Client: The target is pseudoazurin, with this sequence: MRIIAKGMAVAAVLAAFTGSAFAADFEVRMLNKGSEGVMVFEPAFVKVNPGDSVTFVPTDKGHNVETIKDMIPDGASAFKSKMNETYKVTFDVPGVYGVKCTPHVGMGMVAAVVVGDAPANVEKVKAVKLPKKARERLDAALAVALQ

The starting design is a 74-residue minibinder: VRFSPAQRAAFRRIVRRFRRLSPAAKARFVERYMRAFNRLDGPSAEVREFMAKNGLTRDQVEYIMADAWSIVYQ

Computed backbone of the complex, before any changes:
């Protein structure tokens, strides 16, 4: 009886730690040069749960982050940081959020935040017109993120 | 990204001139070229002429612009 009670107490403690009481924060760096080339968000995608946050860090100066038009789920709010601002966003609405650095979208400075499991707006995000390098980088990021 | 010896020599001269600019002049120069390069419909005629004159690919220009940006936005 006491051995069973100890096993139940351990399971209860583990269950408490595995509960969803903790929102996670993910870091995305904004870089002049990264592992994938120049003018990058690193990583190029994050997968988060509703209620999680992403902190965009201008590790190199001269960058911002903003939502790409038509690349957020219905009901979500667009956002745009100031240049050189460390910018935290909490993501509540499930879907794909395409983001860019305003001055560097033509050089492919884009990333994806995928919120939840079955994002409904993937095809809309894939259809938005972008400069060639940005389209290629975003598509590559989504292909990995949605596996 | 690779550069030829001739391209590297030309860049050294451009870099020497750029270094002598005031911080404000550096920022204006780099920001102007960044906008001209990052146009939705492709680089401006001025940027395309610079690329052709120096035998530069788009990837090479992107690398140069990233370095120049780093100088302005330290």
């Amino acid at each position: 009886m006491r051995i069973i009670a100890k096993g139940m107490a351990v399971a209860a403690v583990l269950a408490a730690f595995t509960g969803s009481a903790f929102a996670a924060d993910f870091e995305v760096r904004m870089l002049n040069k990264g592992s994938e080339g120049v003018m990058v968000f690193e990583p190029a995608f994050v997968k988060v749960n509703p209620g999680d946050s992403v902190t965009f860090v201008p590790t190199d100066k001269g960058h911002n982050v903003e939502t790409i038009k038509d690349m957020i789920p219905d009901g979500a709010s667009a956002f745009k940081s100031k240049m050189n601002e460390t910018y935290k966003v909490t993501f509540d609405v499930p879907g794909v959020y395409g983001v860019k650095c305003t001055p560097h979208v033509g050089m492919g400075m884009v990333a994806a935040v995928v919120v939840g499991d079955a994002p409904a707006n993937v095809e809309k995000v894939k259809a938005v017109k972008l400069p060639k390098k940005a389209r290629e980088r975003l598509d590559a990021a989504l292909a990995v993120a949605l596996q | 990204v690779r550069f030829s010896p001739a391209q590297r020599a030309a860049f050294r001269r451009i870099v020497r001139r750029f270094r002598r600019l005031s911080p404000a002049a550096k920022a204006r120069f780099v920001e102007r070229y960044m906008r001209a390069f990052n146009r939705l419909d492709g680089p401006s005629a001025e940027v395309r002429e610079f690329m052709a004159k120096n035998g530069l690919t788009r990837d090479q220009v992107e690398y140069i612009m990233a370095d120049a940006w780093s100088i302005v936005y330290q």

How does it sit on the target?

Consultant: Every structure and binding effect here is predicted, and none is measured. The binder docks through its second and fourth helices. On helix 2, Met34, Phe37 and Asn38 gather around target Met107, while Leu40 in the following loop rests on target Pro131. Helix 4 sets Trp69 against target Met39, Gly62, Pro103 and His104, and its acidic residues pair with target Lys33 and Lys133.

Client: Should asparagine in place of Arg58 go into affinity maturation? That helix 4 arginine hydrogen-bonds to the backbone of target Gly106.

Consultant: It is optional; predicted binding is about the same. The shorter Asn58 has no lasting contact, while binder Tyr63 gains a hydrogen bond to target Lys33 and leaves target Val38. The arginine's bond seems dispensable, but the working design stays unchanged.

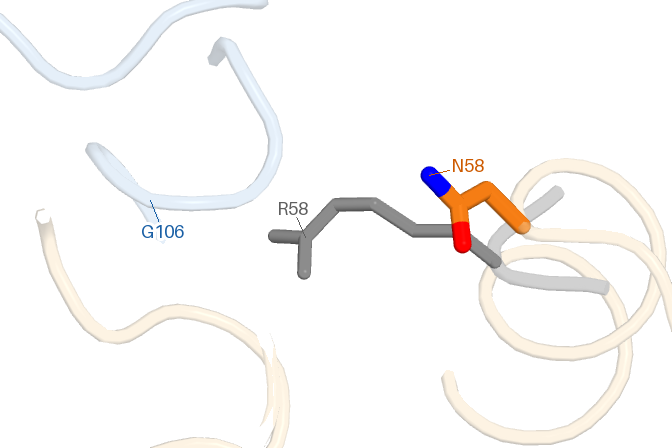
Asparagine (orange) in place of Arg58 (gray), with target Gly106 (blue). Each close-up shows one of several predicted models, with close polar atoms joined by dashes; the discussion ignores those that don't recur across predictions.

Client: Were the binder to carry tyrosine in place of Leu40, the loop residue on target Pro131, how would it fare?

Consultant: Far better, by prediction, and this mutant becomes the working design. Tyr40 lies against target Val105, Leu130 and Pro131 and hydrogen-bonds to target Lys100. Binder Asn38 also gains packing with target Pro103 and His104. The ring's reach and its hydroxyl probably help in this setting.

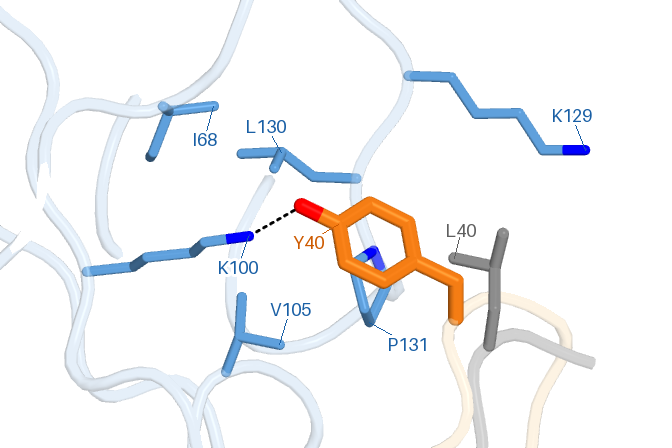
Tyrosine in place of Leu40, with target Lys100, Val105, Leu130 and Pro131.

Client: Binder Asn38 nestles against the target and hydrogen-bonds to its backbone at Pro103, Gly106 and Met107. What does isoleucine in place of Asn38 do to recognition?

Consultant: Predicted recognition is severely impaired, so asparagine stays. Ile38 only grazes target Pro103, and neighboring contacts shift. Exposed backbone groups need polar partners, which likely explains why a hydrocarbon cannot stand in for the amide.

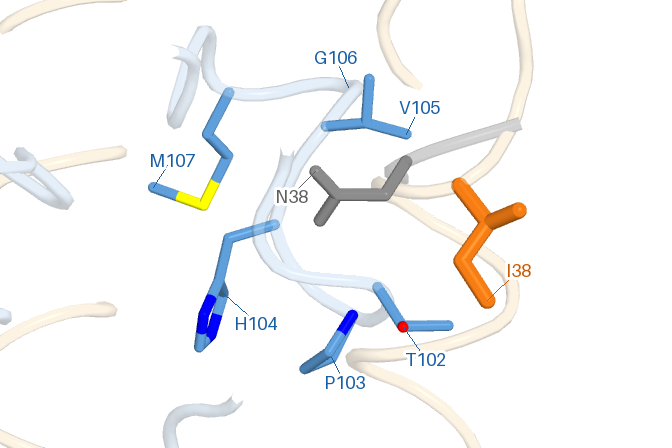
Isoleucine in place of Asn38, with the target stretch from Thr102 to Met107.

Client: Good or bad for binding: lysine in place of Glu31, a helix 2 residue with no consistent target contact?

Consultant: Bad, as modelled, and the working design is unchanged. Lys31 makes no lasting contact either. Binder Tyr40 trades target Val105 for target Lys129, and binder Asn38 loses its packing with target His104. Any effect of the charge reversal appears indirect.

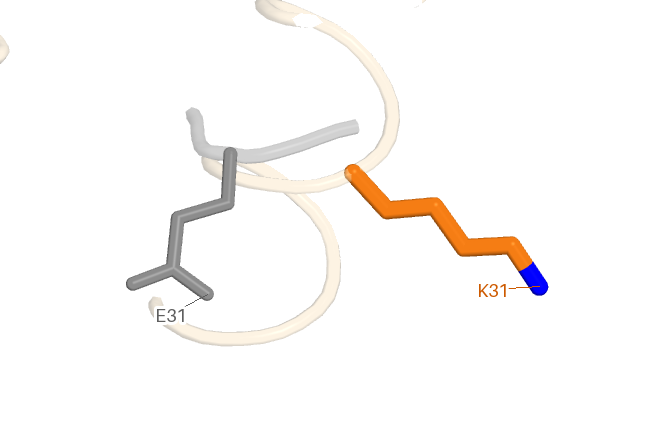
Lysine in place of Glu31, with no target residue near enough to draw.

Client: Should maturation include proline in place of Arg39, histidine in place of Arg58 and leucine in place of Asp59, all together? The originals respectively brush target Pro131, bond to the backbone of target Gly106 and form a salt bridge with target Lys133.

Consultant: No; the set is predicted to undermine binding badly. Pro39 gains a backbone-to-backbone hydrogen bond with target Lys132, but His58 and Leu59 disengage, and binder Asn38 loses part of its hold. The missing salt bridge or a stiffer loop could be responsible; this mutant cannot separate them.

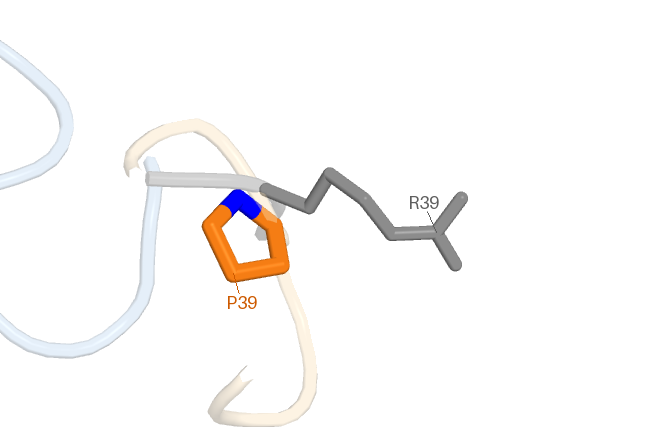
Proline in place of Arg39, with the old binder laid onto the new pose and no target residue near enough to draw.

Client: How would the binder fare with lysine in place of Glu31, leucine in place of Tyr40 and leucine in place of Ala68? Of these, only Tyr40 steadily engages the target, at its Lys100, Val105, Leu130 and Pro131.

Consultant: It is predicted to fare better, and all three enter the working design. Leu40 touches target Leu130 and Pro131, while Lys31 and Leu68 have no regular partner. Binder Phe37 gains target Gly106, and binder Asn38 shifts its packing to target Val105. These contacts don't explain the gain, especially as lysine alone does worse and tyrosine beats leucine in the starting design. Leu68 might stabilize helix 4, but no mutant isolates it.

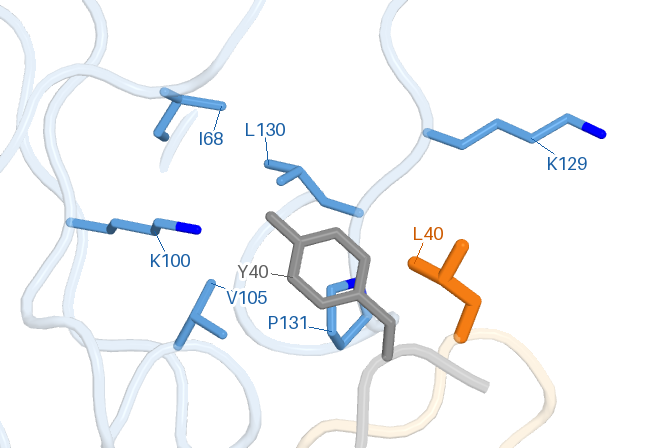
Leucine in place of Tyr40, with target Lys100, Val105, Leu130 and Pro131.

Client: Binder Tyr73, late in helix 4, covers target Lys61 and Gly62. How does recognition respond to serine in place of Tyr73?

Consultant: It is predicted to suffer, so tyrosine remains. Ser73 still meets target Lys61 but loses the adjacent glycine, probably because it is too small to cover that loop as a ring does.

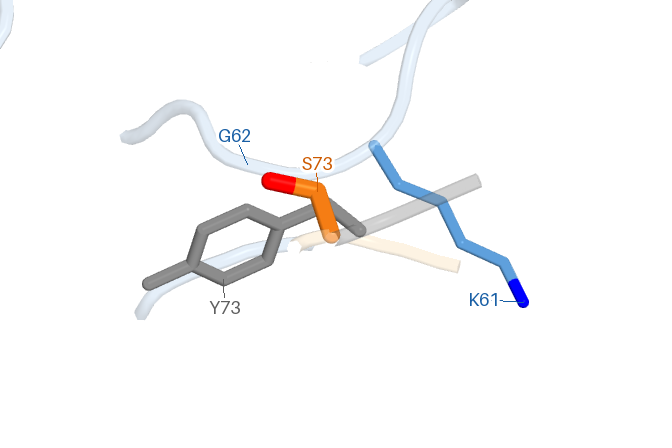
Serine in place of Tyr73, with target Lys61 and Gly62.

Client: Is tyrosine in place of Phe37 good or bad? That ring rests on target Gly106 and Met107.

Consultant: Bad for predicted binding, and phenylalanine stays. Tyr37 touches the same pair, so the contacts give no clear reason. Its hydroxyl may lose water without finding a partner.

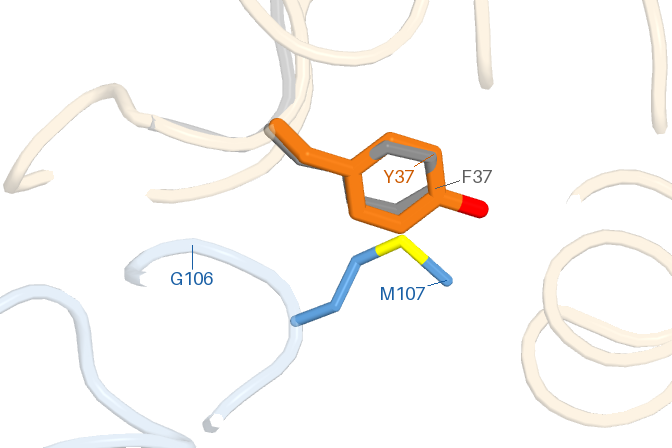
Tyrosine in place of Phe37, with target Gly106 and Met107.

Client: Does serine in place of Ala24 belong in maturation? This helix 2 alanine has no regular contact with the target.

Consultant: It is optional; computed binding seems unaffected. Ser24 also stays off the interface, which may be why a small polar group is tolerated. The working design keeps alanine.

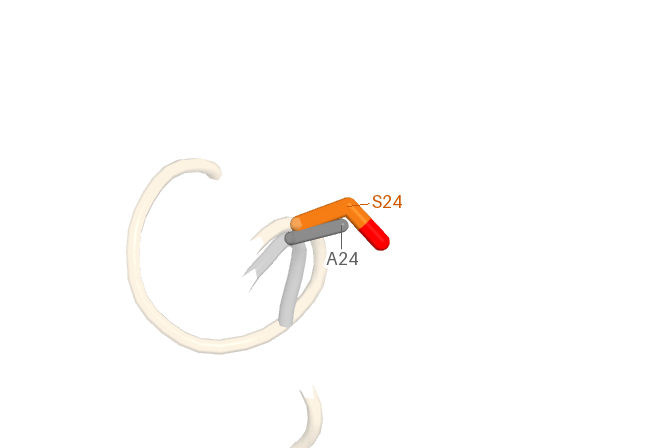
Serine in place of Ala24, with no target residue near enough to draw.

Client: How would leucine in place of Ser70 compare? That helix 4 serine hydrogen-bonds to target Asn32.

Consultant: It is expected to bind worse than the working design, so serine stays. Leu70 merely brushes target Asn32 and has no hydroxyl to offer it. A small polar side chain seems a better match for that amide.

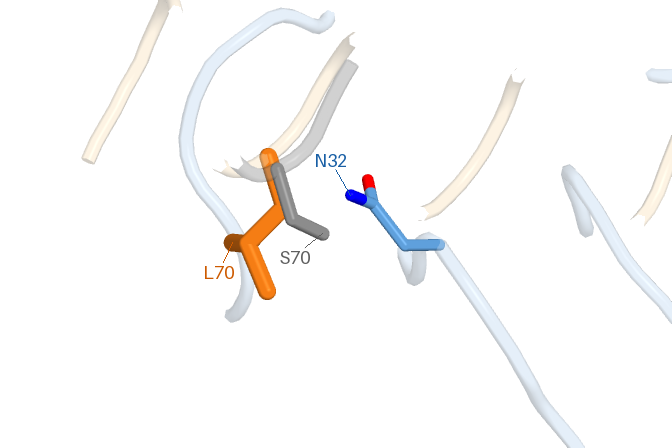
Leucine in place of Ser70, with target Asn32.

Client: Binder Leu40 now lies on target Leu130 and Pro131. What happens to recognition with phenylalanine in place of Leu40?

Consultant: It falls sharply in the prediction, and leucine is kept. Phe40 adds target Lys129, but binder Asn38 loses its bond to the backbone of target Pro103 and its packing with target Val105. Given tyrosine's earlier success, size alone is an unlikely cause. This ring may disturb Asn38 while offering no compensating hydrogen bond.

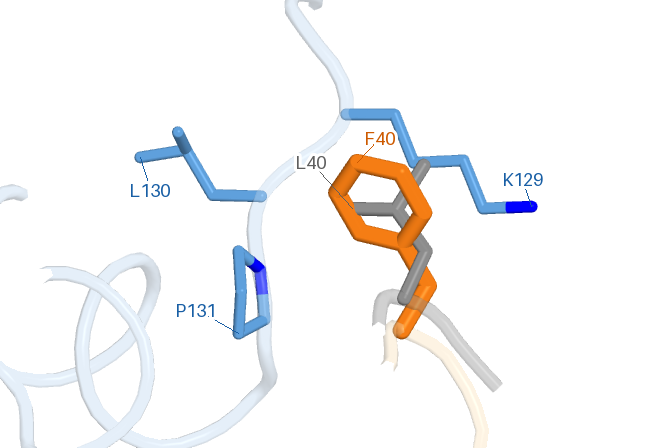
Phenylalanine in place of Leu40, with target Lys129, Leu130 and Pro131.

Client: Good or bad: arginine in place of Gln74, the terminal residue that skims target Lys61?

Consultant: Neither, by prediction, so glutamine stays. Arg74 skims the same lysine, and the chain end is probably too loosely engaged to matter much.

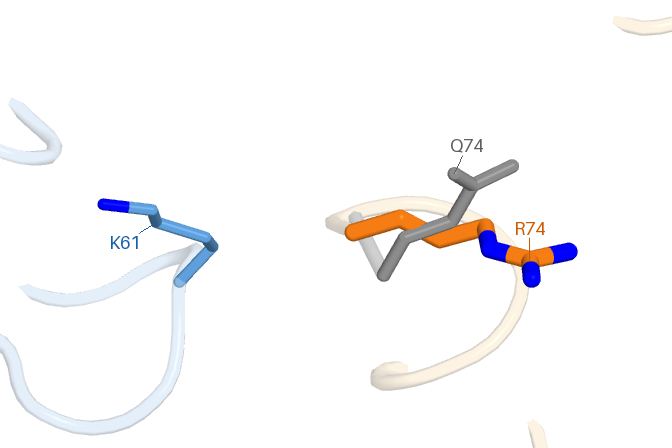
Arginine in place of Gln74, with target Lys61.

Client: Should methionine in place of Leu40 go into maturation, at that same contact with target Leu130 and Pro131?

Consultant: No; it is expected to weaken binding. Met40 keeps both partners and reaches target Lys129, so lost contacts are not the explanation. Its more flexible chain may cost more to hold still.

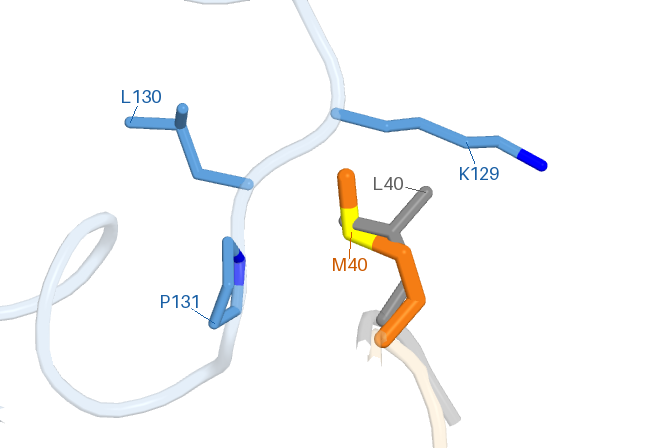
Methionine in place of Leu40, with target Lys129, Leu130 and Pro131.

Client: How would the binder fare with glutamine in place of Trp69? The tryptophan sits among target Met39, Gly62, Pro103 and His104, and bonds to that glycine's backbone.

Consultant: Far worse, as modelled, so tryptophan remains. Gln69 still touches target Met39 and hydrogen-bonds to target Asn32, His63, His104 and the backbone of target Lys61. Those bonds compete with water and apparently cannot make up for a broad, well-packed ring.

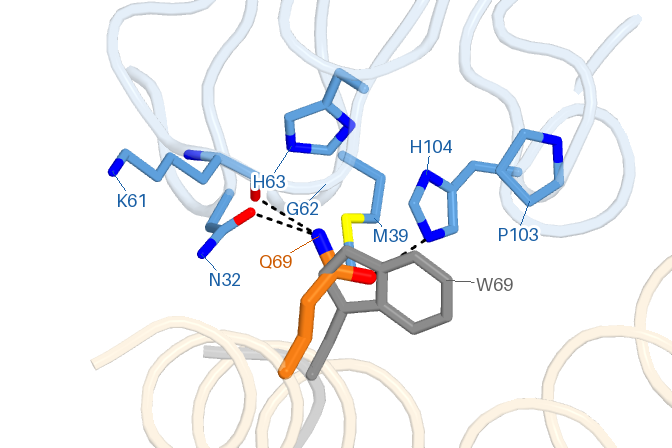
Glutamine in place of Trp69, with target Asn32, Met39, Lys61, Gly62, His63, Pro103 and His104.

Client: Does recognition change with tryptophan in place of Phe37, over target Gly106 and Met107?

Consultant: Yes, it is predicted to weaken, and phenylalanine is retained. Trp37 finds no new partner. Taken with the tyrosine mutant, this suggests that the patch prefers a compact, wholly nonpolar ring.

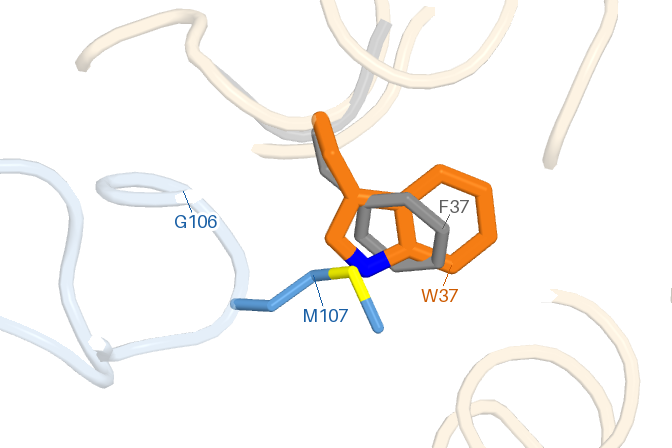
Tryptophan in place of Phe37, with target Gly106 and Met107.

Client: Good or bad: tryptophan in place of Ala66, which meets target Val38 from helix 4?

Consultant: Very bad for predicted binding, so alanine stays. The mutant has no reliable docked arrangement, leaving its contacts unknown. Most likely the helix lies too close to the target here to admit such bulk.

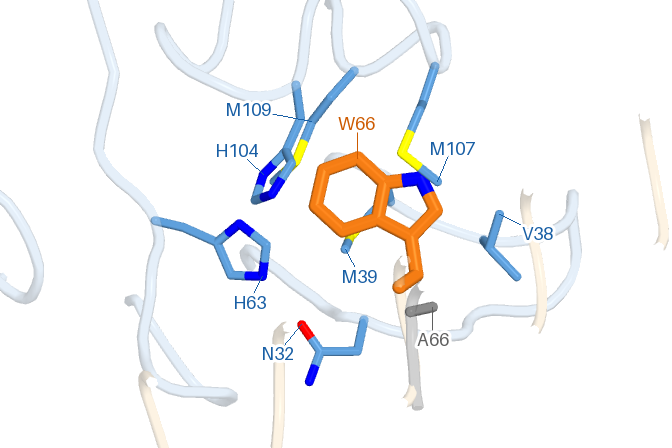
Tryptophan in place of Ala66, laid onto the earlier design's pose, with target Val38, Met39, His104 and Met107.

Client: Should maturation take in methionine in place of Tyr33? This helix 2 tyrosine has no lasting target contact.

Consultant: Yes; it is predicted to boost binding and joins the working design. Met33 has no lasting contact either, so the interface doesn't explain the gain. Better packing within the binder is one possibility.

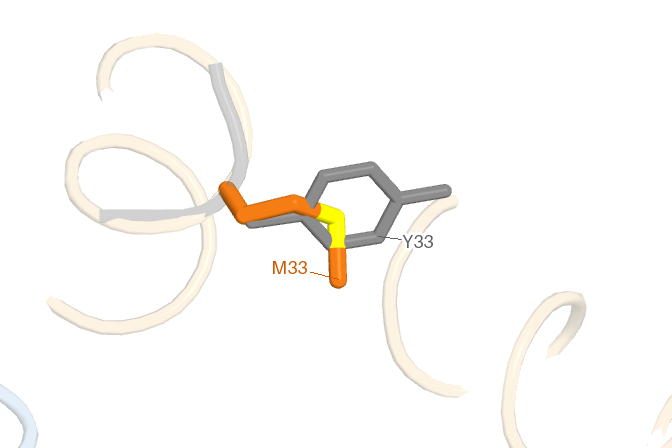
Methionine in place of Tyr33, with no target residue near enough to draw.

Client: And how would it fare with glycine in place of Ala36, another helix 2 residue without a regular target partner?

Consultant: Better, by prediction, so glycine is carried forward. Gly36 gains no contact, and the reason is unclear. Glycine usually destabilizes helices, though here it might let the approach to the loop adjust.

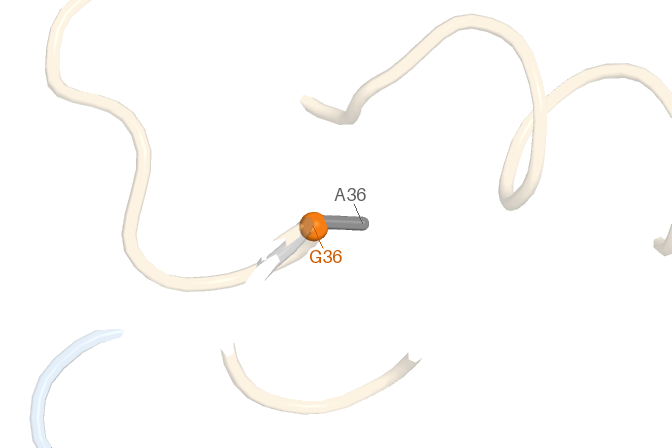
Glycine in place of Ala36, with no target residue near enough to draw.

Client: Take methionine in place of Glu62, tryptophan in place of Met65 and threonine in place of Tyr73. Glu62 lies against target Met107 and forms a salt bridge with target Lys133, Met65 grazes target Met107, and Tyr73 covers target Lys61 and Gly62. What becomes of recognition?

Consultant: It is predicted to be greatly impaired, so none is kept. Met62 touches target Val38, Met107 and Lys133 without the salt bridge. Trp65 reaches target Met39, His104 and Met107, and Thr73 retains both partners. Binder Tyr63 and Ser70 also regain target Val38 and Asn32, respectively. The lost charge pair or crowding may outweigh these additions, but no single replacement can be blamed.

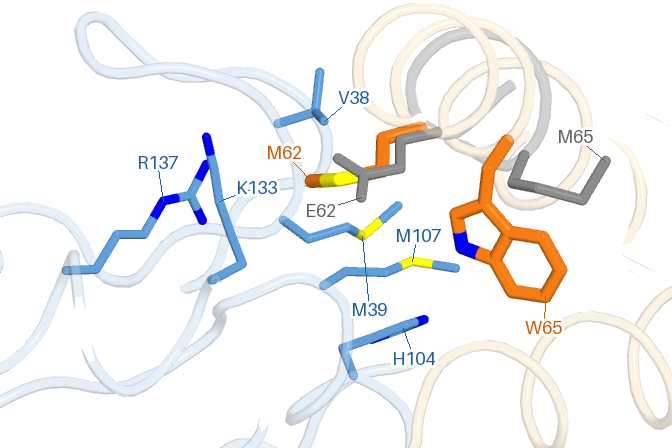
Methionine in place of Glu62 and tryptophan in place of Met65, with target Val38, Met39, His104, Met107 and Lys133.

Client: Which design ranks highest overall?

Consultant: The working design as it now stands: VRFSPAQRAAFRRIVRRFRRLSPAAKARFVKRMMRGFNRLDGPSAEVREFMAKNGLTRDQVEYIMADLWSIVYQ

It differs from the start by Lys31, Met33, Gly36 and Leu68, none of which steadily touches the target. Its predicted binding is far better, and its interface is modelled with confidence.

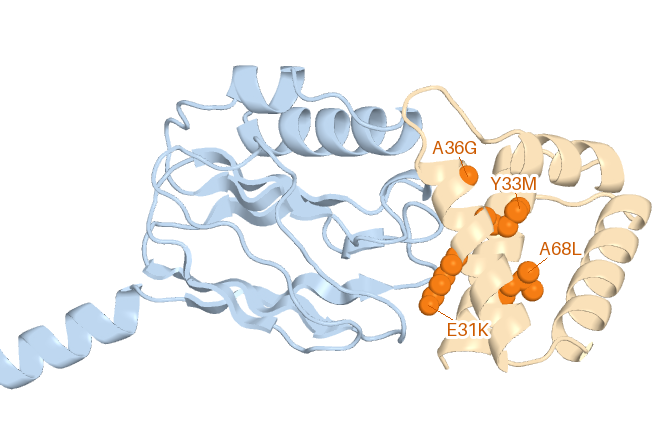
The whole final complex, with the target pale blue, the binder pale orange and the side chains that differ from the start as orange spheres.

Client: So what does this target want from a binder?

Consultant: The predictions favor an amide at binder position 38 to bond with the target's backbone, a broad tryptophan ring at 69 and a small residue at 66. They prefer phenylalanine at 37, beside Met34 on target Met107, along with tyrosine at 73 and serine at 70, although the serine's hydrogen bond is absent from the final model. At binder position 40, leucine beats phenylalanine and methionine, while tyrosine does far better than leucine in the starting design. Binder Asp59 and Glu62 pair with target Lys133, and binder Asp67 with target Lys33, though no mutant tests these acids singly.

The predictions disfavor bulk at binder position 66, larger or more polar rings at 37, hydrocarbons at 38 or 70, and small polar substitutes for the rings at 69 and 73. Extra contacts need not improve predicted binding, and positions off the interface deserve attention too.